# Shaping a minibinder against chemotaxis protein CheW

This site on cyanobacterial chemotaxis protein CheW mixes exposed hydrophobic side chains with polar groups and open stretches of backbone. A binder has to cover the nonpolar surface while replacing the hydrogen bonds that polar groups lose when water is displaced. All structures and binding outcomes described here are computed, and none comes from an assay.

Target sequence: MHLRLYLSSKRQLAIPATGIREVVSQSPNLITPIPNASVLLLGTMNLRGQVIWVADLGQFLGEPGILTTERSEIPIVAIEDQETIMGLAVEQIAGMEWLDSEQLEIASNLSDEMAPFIEGEWEWENASLLLLNPSAILRSARWAA

Starting binder, 63 residues: EEEITPGPSFFRKFFAMLPPDATGAEYEALRRAAEEHARAHVANLARQHPGRRFRVRFEYPPQ

Co-folded model of the target and the binder:
């Protein structure tokens, strides 16, 4: 089971449900910016009493386009590995899909910025659907710099 | 009254900014900055939800 989503670049990603703690919609007014923090970070949000960091996933992956924040709510995918949790802001949630891991192919045409976080690709309705590795995102040194 | 808990995941991202040879003073300053951000976060919640009350409980990562 995978969550399918779009970035503002119109790139399609799949995130394995096993790496997802929760999908929520969050008002931009409830995301608290961090002064002098990385431009990749929108700020912090409350998730059931916990304070979690929220990132612009498209910008983290080096994708073109600007996340739409002038709306009542932004889709946030909270990913988790062990005790580490982070929210990923995306342009649009597309739905849950059953994707066959036996049909996963080696991804092509990946930028250096994106490649460390992509495990493969599927052909999905005449387009590419990239499999995201949530643990790789959570472990990235890019958050520290 | 609702409890907001900045926990280990929140603090780890702040502390990752420190080099391995950071001084105690640098650690203390960054810890205070993380706590001030958490208080600003809760103040924003209170501003956006008039009539709801919030308190903060810090949960630091193990050393």
């Amino acid at each position: 089971m995978h969550l399918r989503l779009y970035l503002s670049s119109k790139r399609q990603l799949a995130i394995p449900a096993t790496g997802i703690r929760e999908v929520v919609s969050q008002s931009p007014n409830l995301i608290t910016p961090i002064p002098n923090a990385s431009v990749l970070l929108l700020g912090t949000m409350n998730l059931r009493g916990q304070v979690i960091w929220v990132a612009d996933l498209g910008q983290f992956l080096g994708e073109p386009g600007i996340l739409t924040t002038e709306r009542s709510e932004i889709p946030i995918v909270a990913i988790e590995d062990q005790e580490t949790i982070m929210g990923l802001a995306v342009e649009q949630i597309a739905g849950m899909e059953w994707l066959d891991s036996e049909q996963l192919e080696i991804a092509s045409n990946l930028s250096d910025e994106m490649a460390p976080f992509i495990e493969g690709e599927w052909e999905w309705e005449n387009a590419s659907l990239l499999l995201l590795n949530p643990s790789a995102i959570l472990r990235s040194a890019r958050w520290a710099a | 009254e609702e409890e907001i808990t900045p926990g280990p995941s929140f603090f780890r991202k702040f502390f990752a900014m420190l080099p391995p040879d950071a001084t105690g003073a640098e650690y203390e300053a960054l810890r205070r900055a993380a706590e001030e951000h958490a208080r600003a976060h809760v103040a924003n919640l209170a501003r956006q939800h008039p009539g709801r009350r919030f308190r903060v409980r810090f949960e630091y990562p193990p050393q």

Initially, the binder's first strand pairs with target G49 and V51, helix 1 lies against target W53 and M86, and helix 2 crosses target T32 and T44. Each step mutates the running best and is compared with it.

## The first strand and helix 1

E3P+I4P, in the first strand, is predicted to bind more weakly and is dropped. The original residues only graze the target near G49, yet the variant has no reliable pose. Consecutive prolines may distort the strand just before it pairs with CheW.

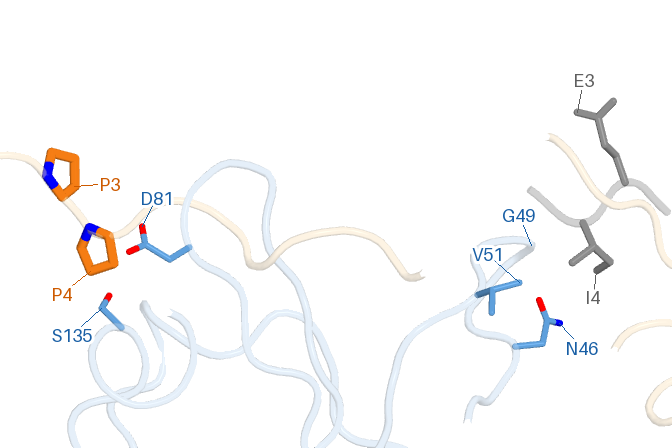
E3P+I4P is overlaid on the earlier pose near target N46, G49 and V51, with old side chains gray, new ones orange and target residues blue. Here and below, any dashes link polar atoms that lie close in one sampled model; the text follows the consensus of the predictions, so the two can differ.

T5N also weakens predicted binding and is discarded. Binder T5 forms backbone hydrogen bonds with target G49 and V51, whereas the variant cannot be placed confidently. Threonine's β-branched side chain favors an extended backbone, which asparagine may support less well.

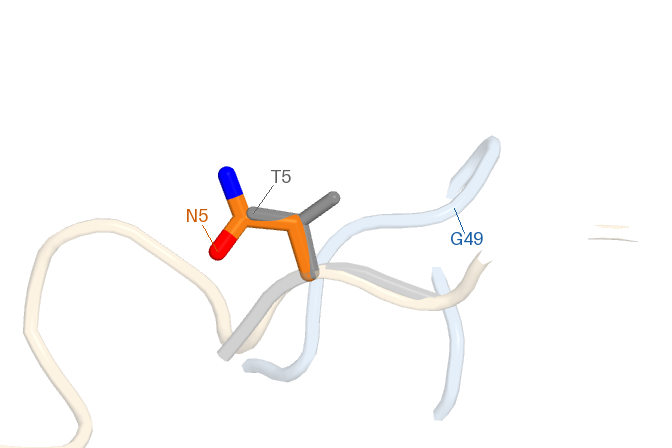
T5N is overlaid on the earlier pose beside target G49.

In helix 1, K13E is predicted to bind more weakly and is set aside. The lysine rests against target W53 and M86; with glutamate, the pose is uncertain. A shorter, acidic side chain probably suits this nonpolar patch poorly.

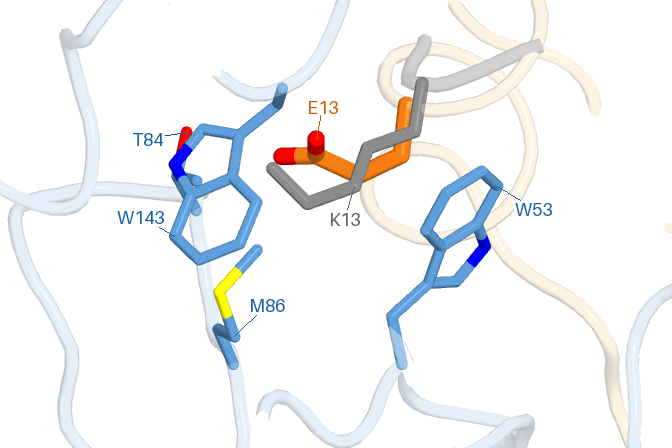
K13E is shown with target W53, T84, M86 and W143.

A16I, a turn further along, gives weaker predicted binding, so the starting design stays. The alanine fits against target A144, and no dependable pose emerges with isoleucine, which may crowd the site or destabilize the helix.

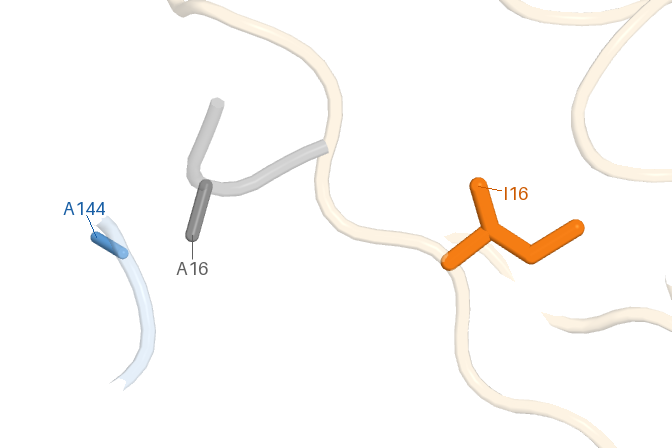
A16I is overlaid on the earlier pose near target A144.

The strand mutation P6F is predicted to bind more tightly and becomes the running best. Both residues contact target V51, but phenylalanine offers more nonpolar surface and frees the backbone from proline's ring. Either could help. Neighboring contacts shift too: binder T5 gains packing with target Q50, and binder F10 trades target V51 for W53.

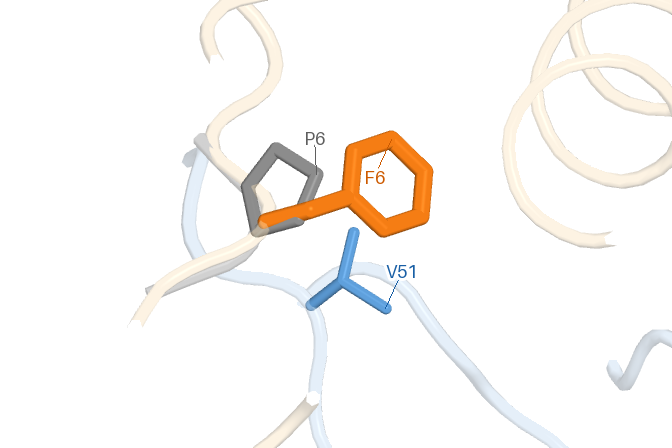
P6F is shown beside target V51.

## Both helices and the adjoining loop

H49Y, in the loop after helix 2, leaves predicted binding about the same and is not kept. Either ring lies against target L30, and tyrosine finds no additional partner.

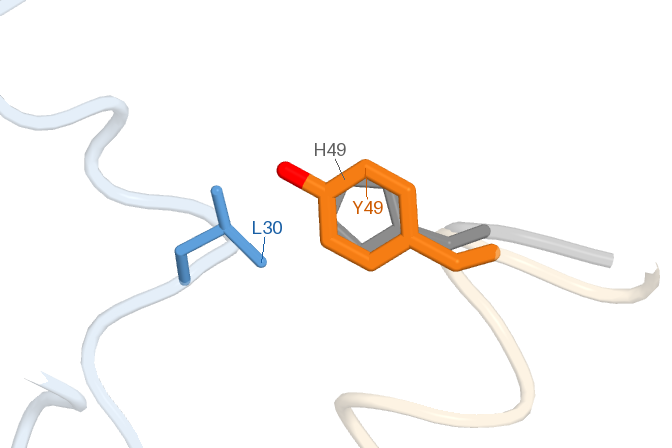
H49Y is shown beside target L30.

K13F+A33R is predicted to bind more tightly, and both mutations carry forward. In helix 1, F13 keeps the lysine's contacts with target W53, M86 and W143 and adds T84 and L138. In helix 2, R33 hydrogen-bonds to the backbone of target P35, where alanine had no lasting contact. Either the wider hydrophobic coverage or the new bond could account for the gain.

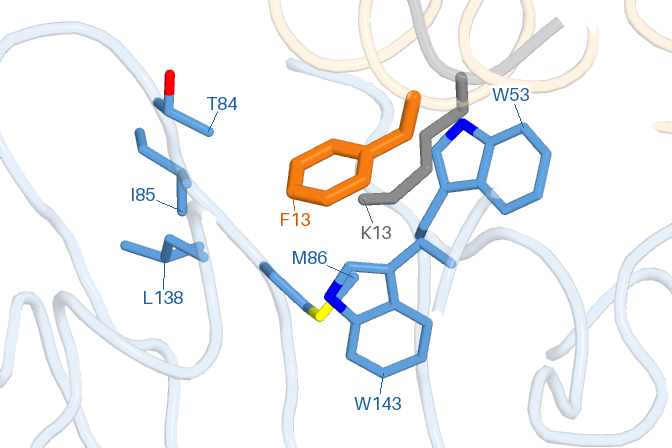
K13F is shown among target W53, T84, M86, L138 and W143.

With F10I+M17E in helix 1, the design is predicted to bind far more weakly, and the pair is dropped. Binder I10 keeps the backbone bond to target W53, but its packing moves from target T44 toward I52 and W53. Position 17 makes only marginal contact before and after. Altered packing or a new charge near hydrophobic surface may be responsible.

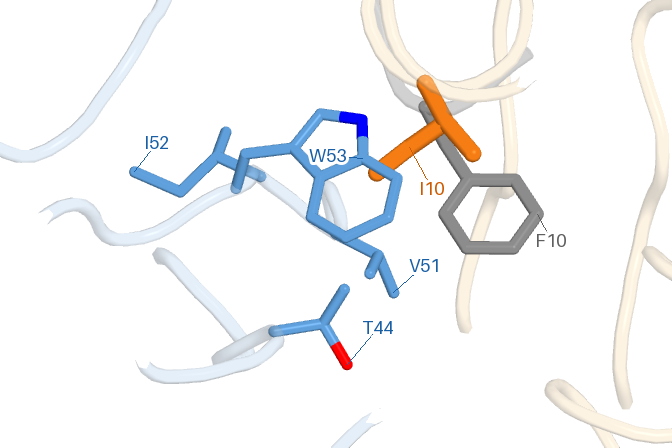
F10I is shown with target T44, V51, I52 and W53.

F6G+Q48M weakens predicted binding and is discarded. Glycine gives up most of position 6's contact with target V51 and may loosen the strand. In helix 2, M48 reaches target N29 as well as L30, but binder N44 loses its hydrogen bond to target T32, so either mutation could contribute.

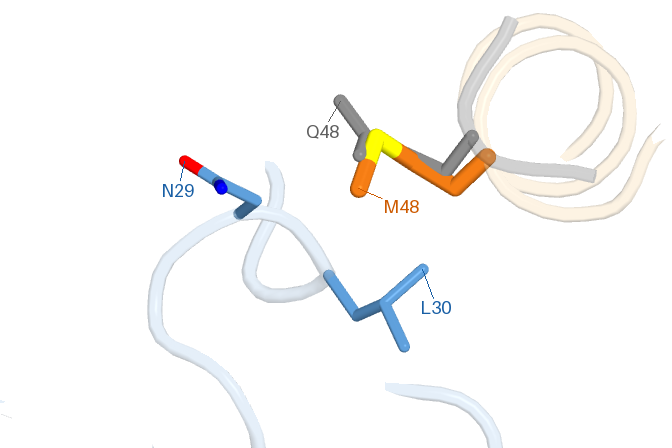
Q48M is shown beside target N29 and L30.

L30Q+A40E, in the binder's helix 2, is predicted to bind more tightly and is adopted. Binder position 30 still has no persistent contact, and position 40 still only brushes target T32. The contacts do not explain the gain.

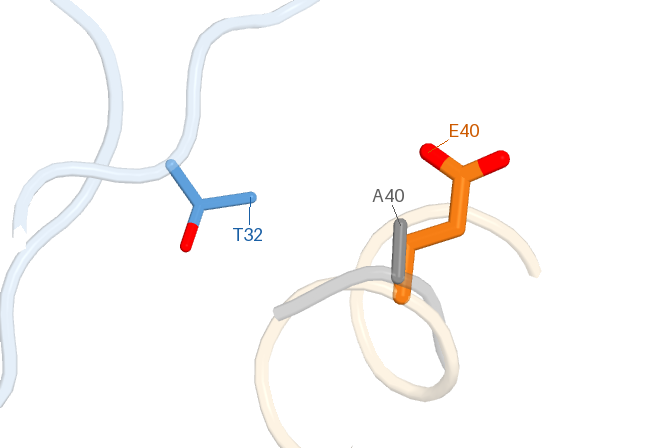
A40E is shown near target T32.

E40N makes little difference to predicted binding, so E40 stays. Both side chains merely skim target T32, suggesting that a negative charge is not required here.

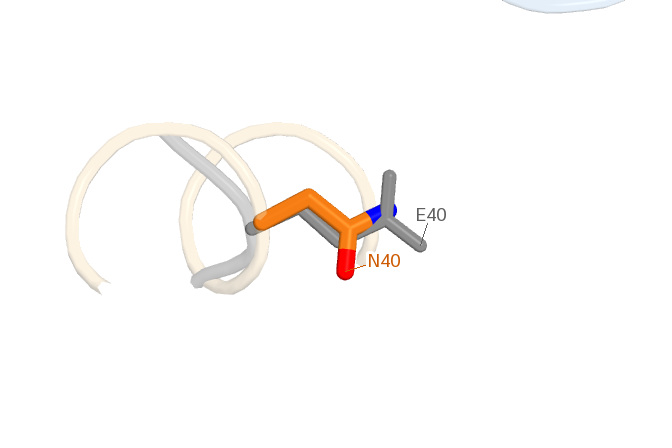
E40N is shown with no target residue close enough to draw.

Back in helix 1, F14M is predicted to bind more tightly and joins the running best. Methionine preserves the contacts with target I34 and W53. Binder F10 regains packing against target W53, and binder A16 gains a backbone hydrogen bond with target A144, although binder H41 loses its bond to target T32. A flexible side chain may let the helix settle more closely.

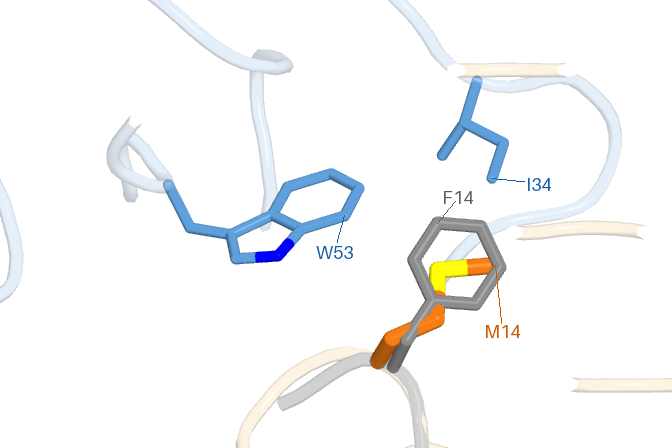
F14M is shown with target I34 and W53.

F13A+L45K is predicted to bind far more weakly and is rejected. The variant has no reliable pose. Alanine removes the ring that covered the patch around target W53 and M86, while L45 in helix 2 only grazed target L30 and N46. The lost ring is a plausible cause, but the added lysine may also matter.

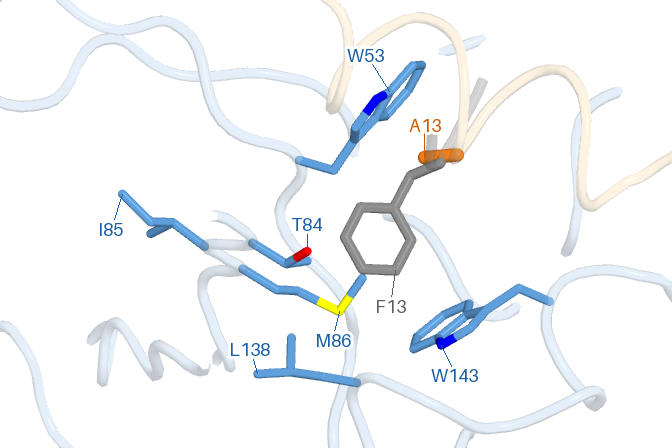
F13A is shown among target W53, M86, L138 and W143.

In helix 2, N44L+Q48I gives weaker predicted binding and is not retained. Binder I48 touches target N29 and L30 as glutamine did. Binder L44 lies against target L30 and T32 but cannot make asparagine's hydrogen bonds to target T32 and the N29 backbone. The added nonpolar contact may not repay that loss.

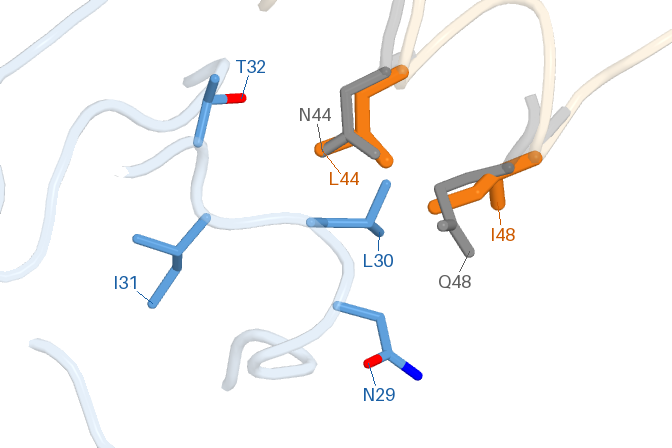
N44L+Q48I is shown along target N29, L30, I31 and T32.

F13I+A34G is predicted to bind more tightly and becomes the running best. Binder I13 retains target W53 and M86 while giving up T84, L138 and W143, and binder R12 gains a hydrogen bond to the backbone of target E83. Binder position 34, in helix 2, has no stable contact in either form. Fit may matter more than reach at position 13, although the mutations' effects are not separated.

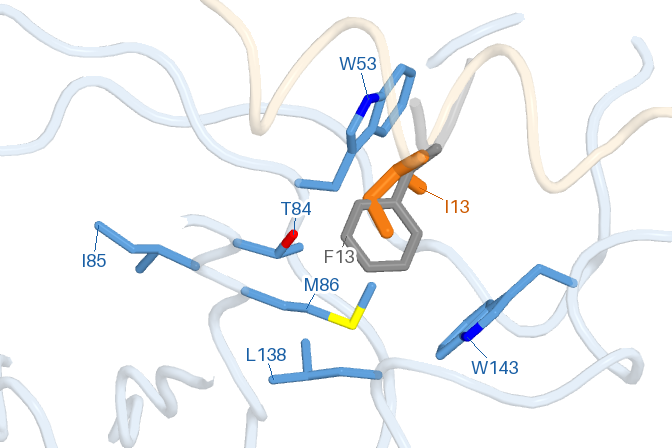
F13I is shown among target W53, T84, M86, L138 and W143.

## The loop after helix 1 and the contacts with CheW's strands

P19W+L45A is predicted to bind far more weakly and is dropped. Loop position 19 loses its light contact with target A144, and position 45 loses its own with target L30. The backbone bond between binder A16 and target A144 also disappears. The proline and leucine may support the binder's own shape, which could explain so large an effect from peripheral residues.

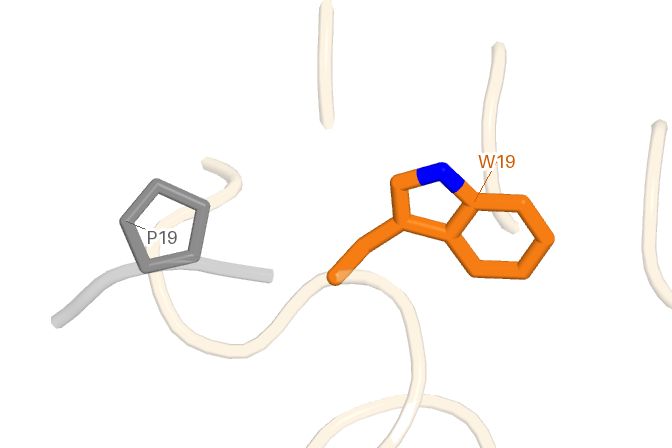
P19W is shown with the old binder overlaid on the new pose and no target residue close enough to draw.

T5N+H41N also weakens predicted binding greatly and is discarded. Binder N5 gains a hydrogen bond to target Q50 but loses backbone pairing with G49. In helix 2, N41 still hydrogen-bonds to target T44 but lacks histidine's packing against T44, M45 and V51, and binder H37 loses its hold on target T32 and T44. T5N was unfavorable alone, and losing the ring probably adds to the cost.

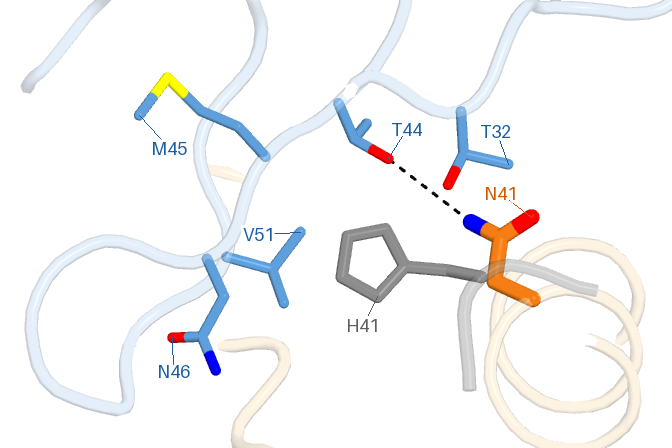
H41N is shown with target T32, T44, M45 and V51.

T5V+F10S is predicted to bind about as tightly as the running best, which stays in place. Valine, β-branched like threonine, preserves the pairing with target G49 and V51. Serine gives up the ring's packing but keeps the backbone bond to target W53 and adds a hydrogen bond to the V51 backbone, which may compensate.

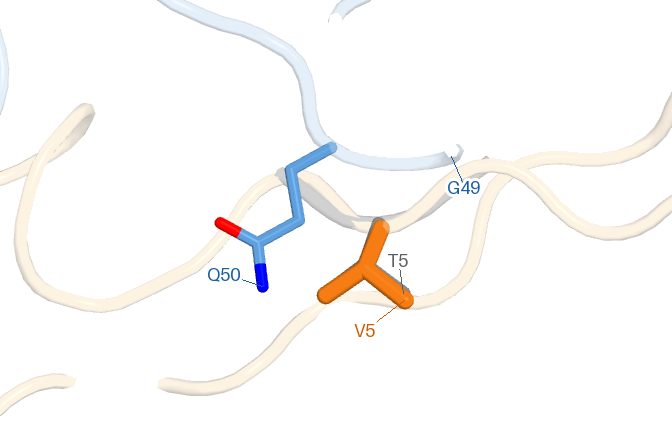
T5V is shown beside target G49 and Q50.

The loop mutation L18F is predicted to bind more weakly and is not kept. It exchanges a glancing contact with target A144 for one with I34, while helix 1 gains some packing. These contacts do not account for the loss.

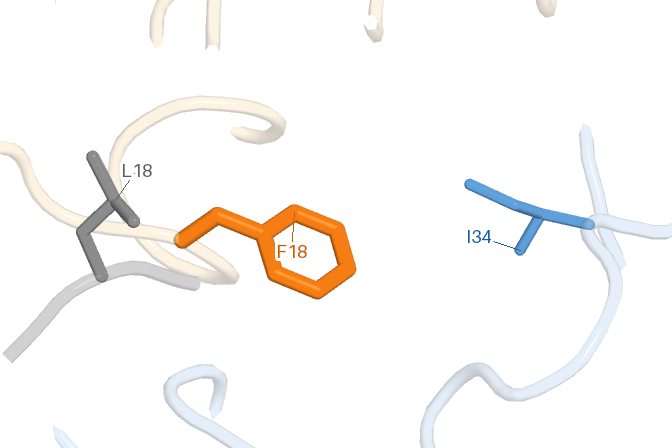
L18F is shown near target I34.

## The whole interface

The best design carries P6F+K13I+F14M+L30Q+A33R+A34G+A40E. It is predicted to bind far more tightly than the start, with a confidently modelled interface.

Final sequence: EEEITFGPSFFRIMFAMLPPDATGAEYEAQRRRGEEHAREHVANLARQHPGRRFRVRFEYPPQ

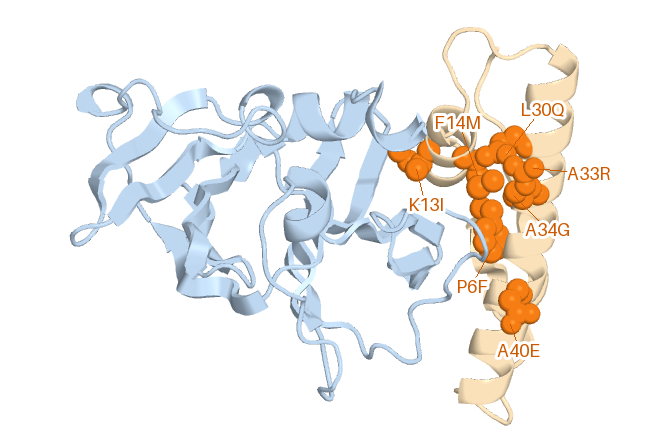
The final complex is shown with CheW pale blue, the binder pale orange and side chains that differ from the start as orange spheres.

The predictions favor a binder strand that pairs with target G49 and V51, with a β-branched residue at position 5 and phenylalanine at 6. In helix 1, they favor medium-sized hydrophobic side chains, I13 and M14, around target W53, supported by polar contacts from binder S9 and R12 near target E83. Binder position 10 supplies a backbone bond to target W53 and may not need a ring. In helix 2, they favor keeping H37 and H41 against target T32 and T44, and a hydrogen-bonding N44 facing target N29 and T32.

On the binder, the predictions argue against paired prolines early in the strand, asparagine at 5, glutamate at 13, isoleucine at 16 and phenylalanine at 18. Evidence from paired mutations also cautions against stripping the side chain from 6 or 13, placing an acid at 17, or replacing P19 and L45, even though those last residues scarcely meet CheW.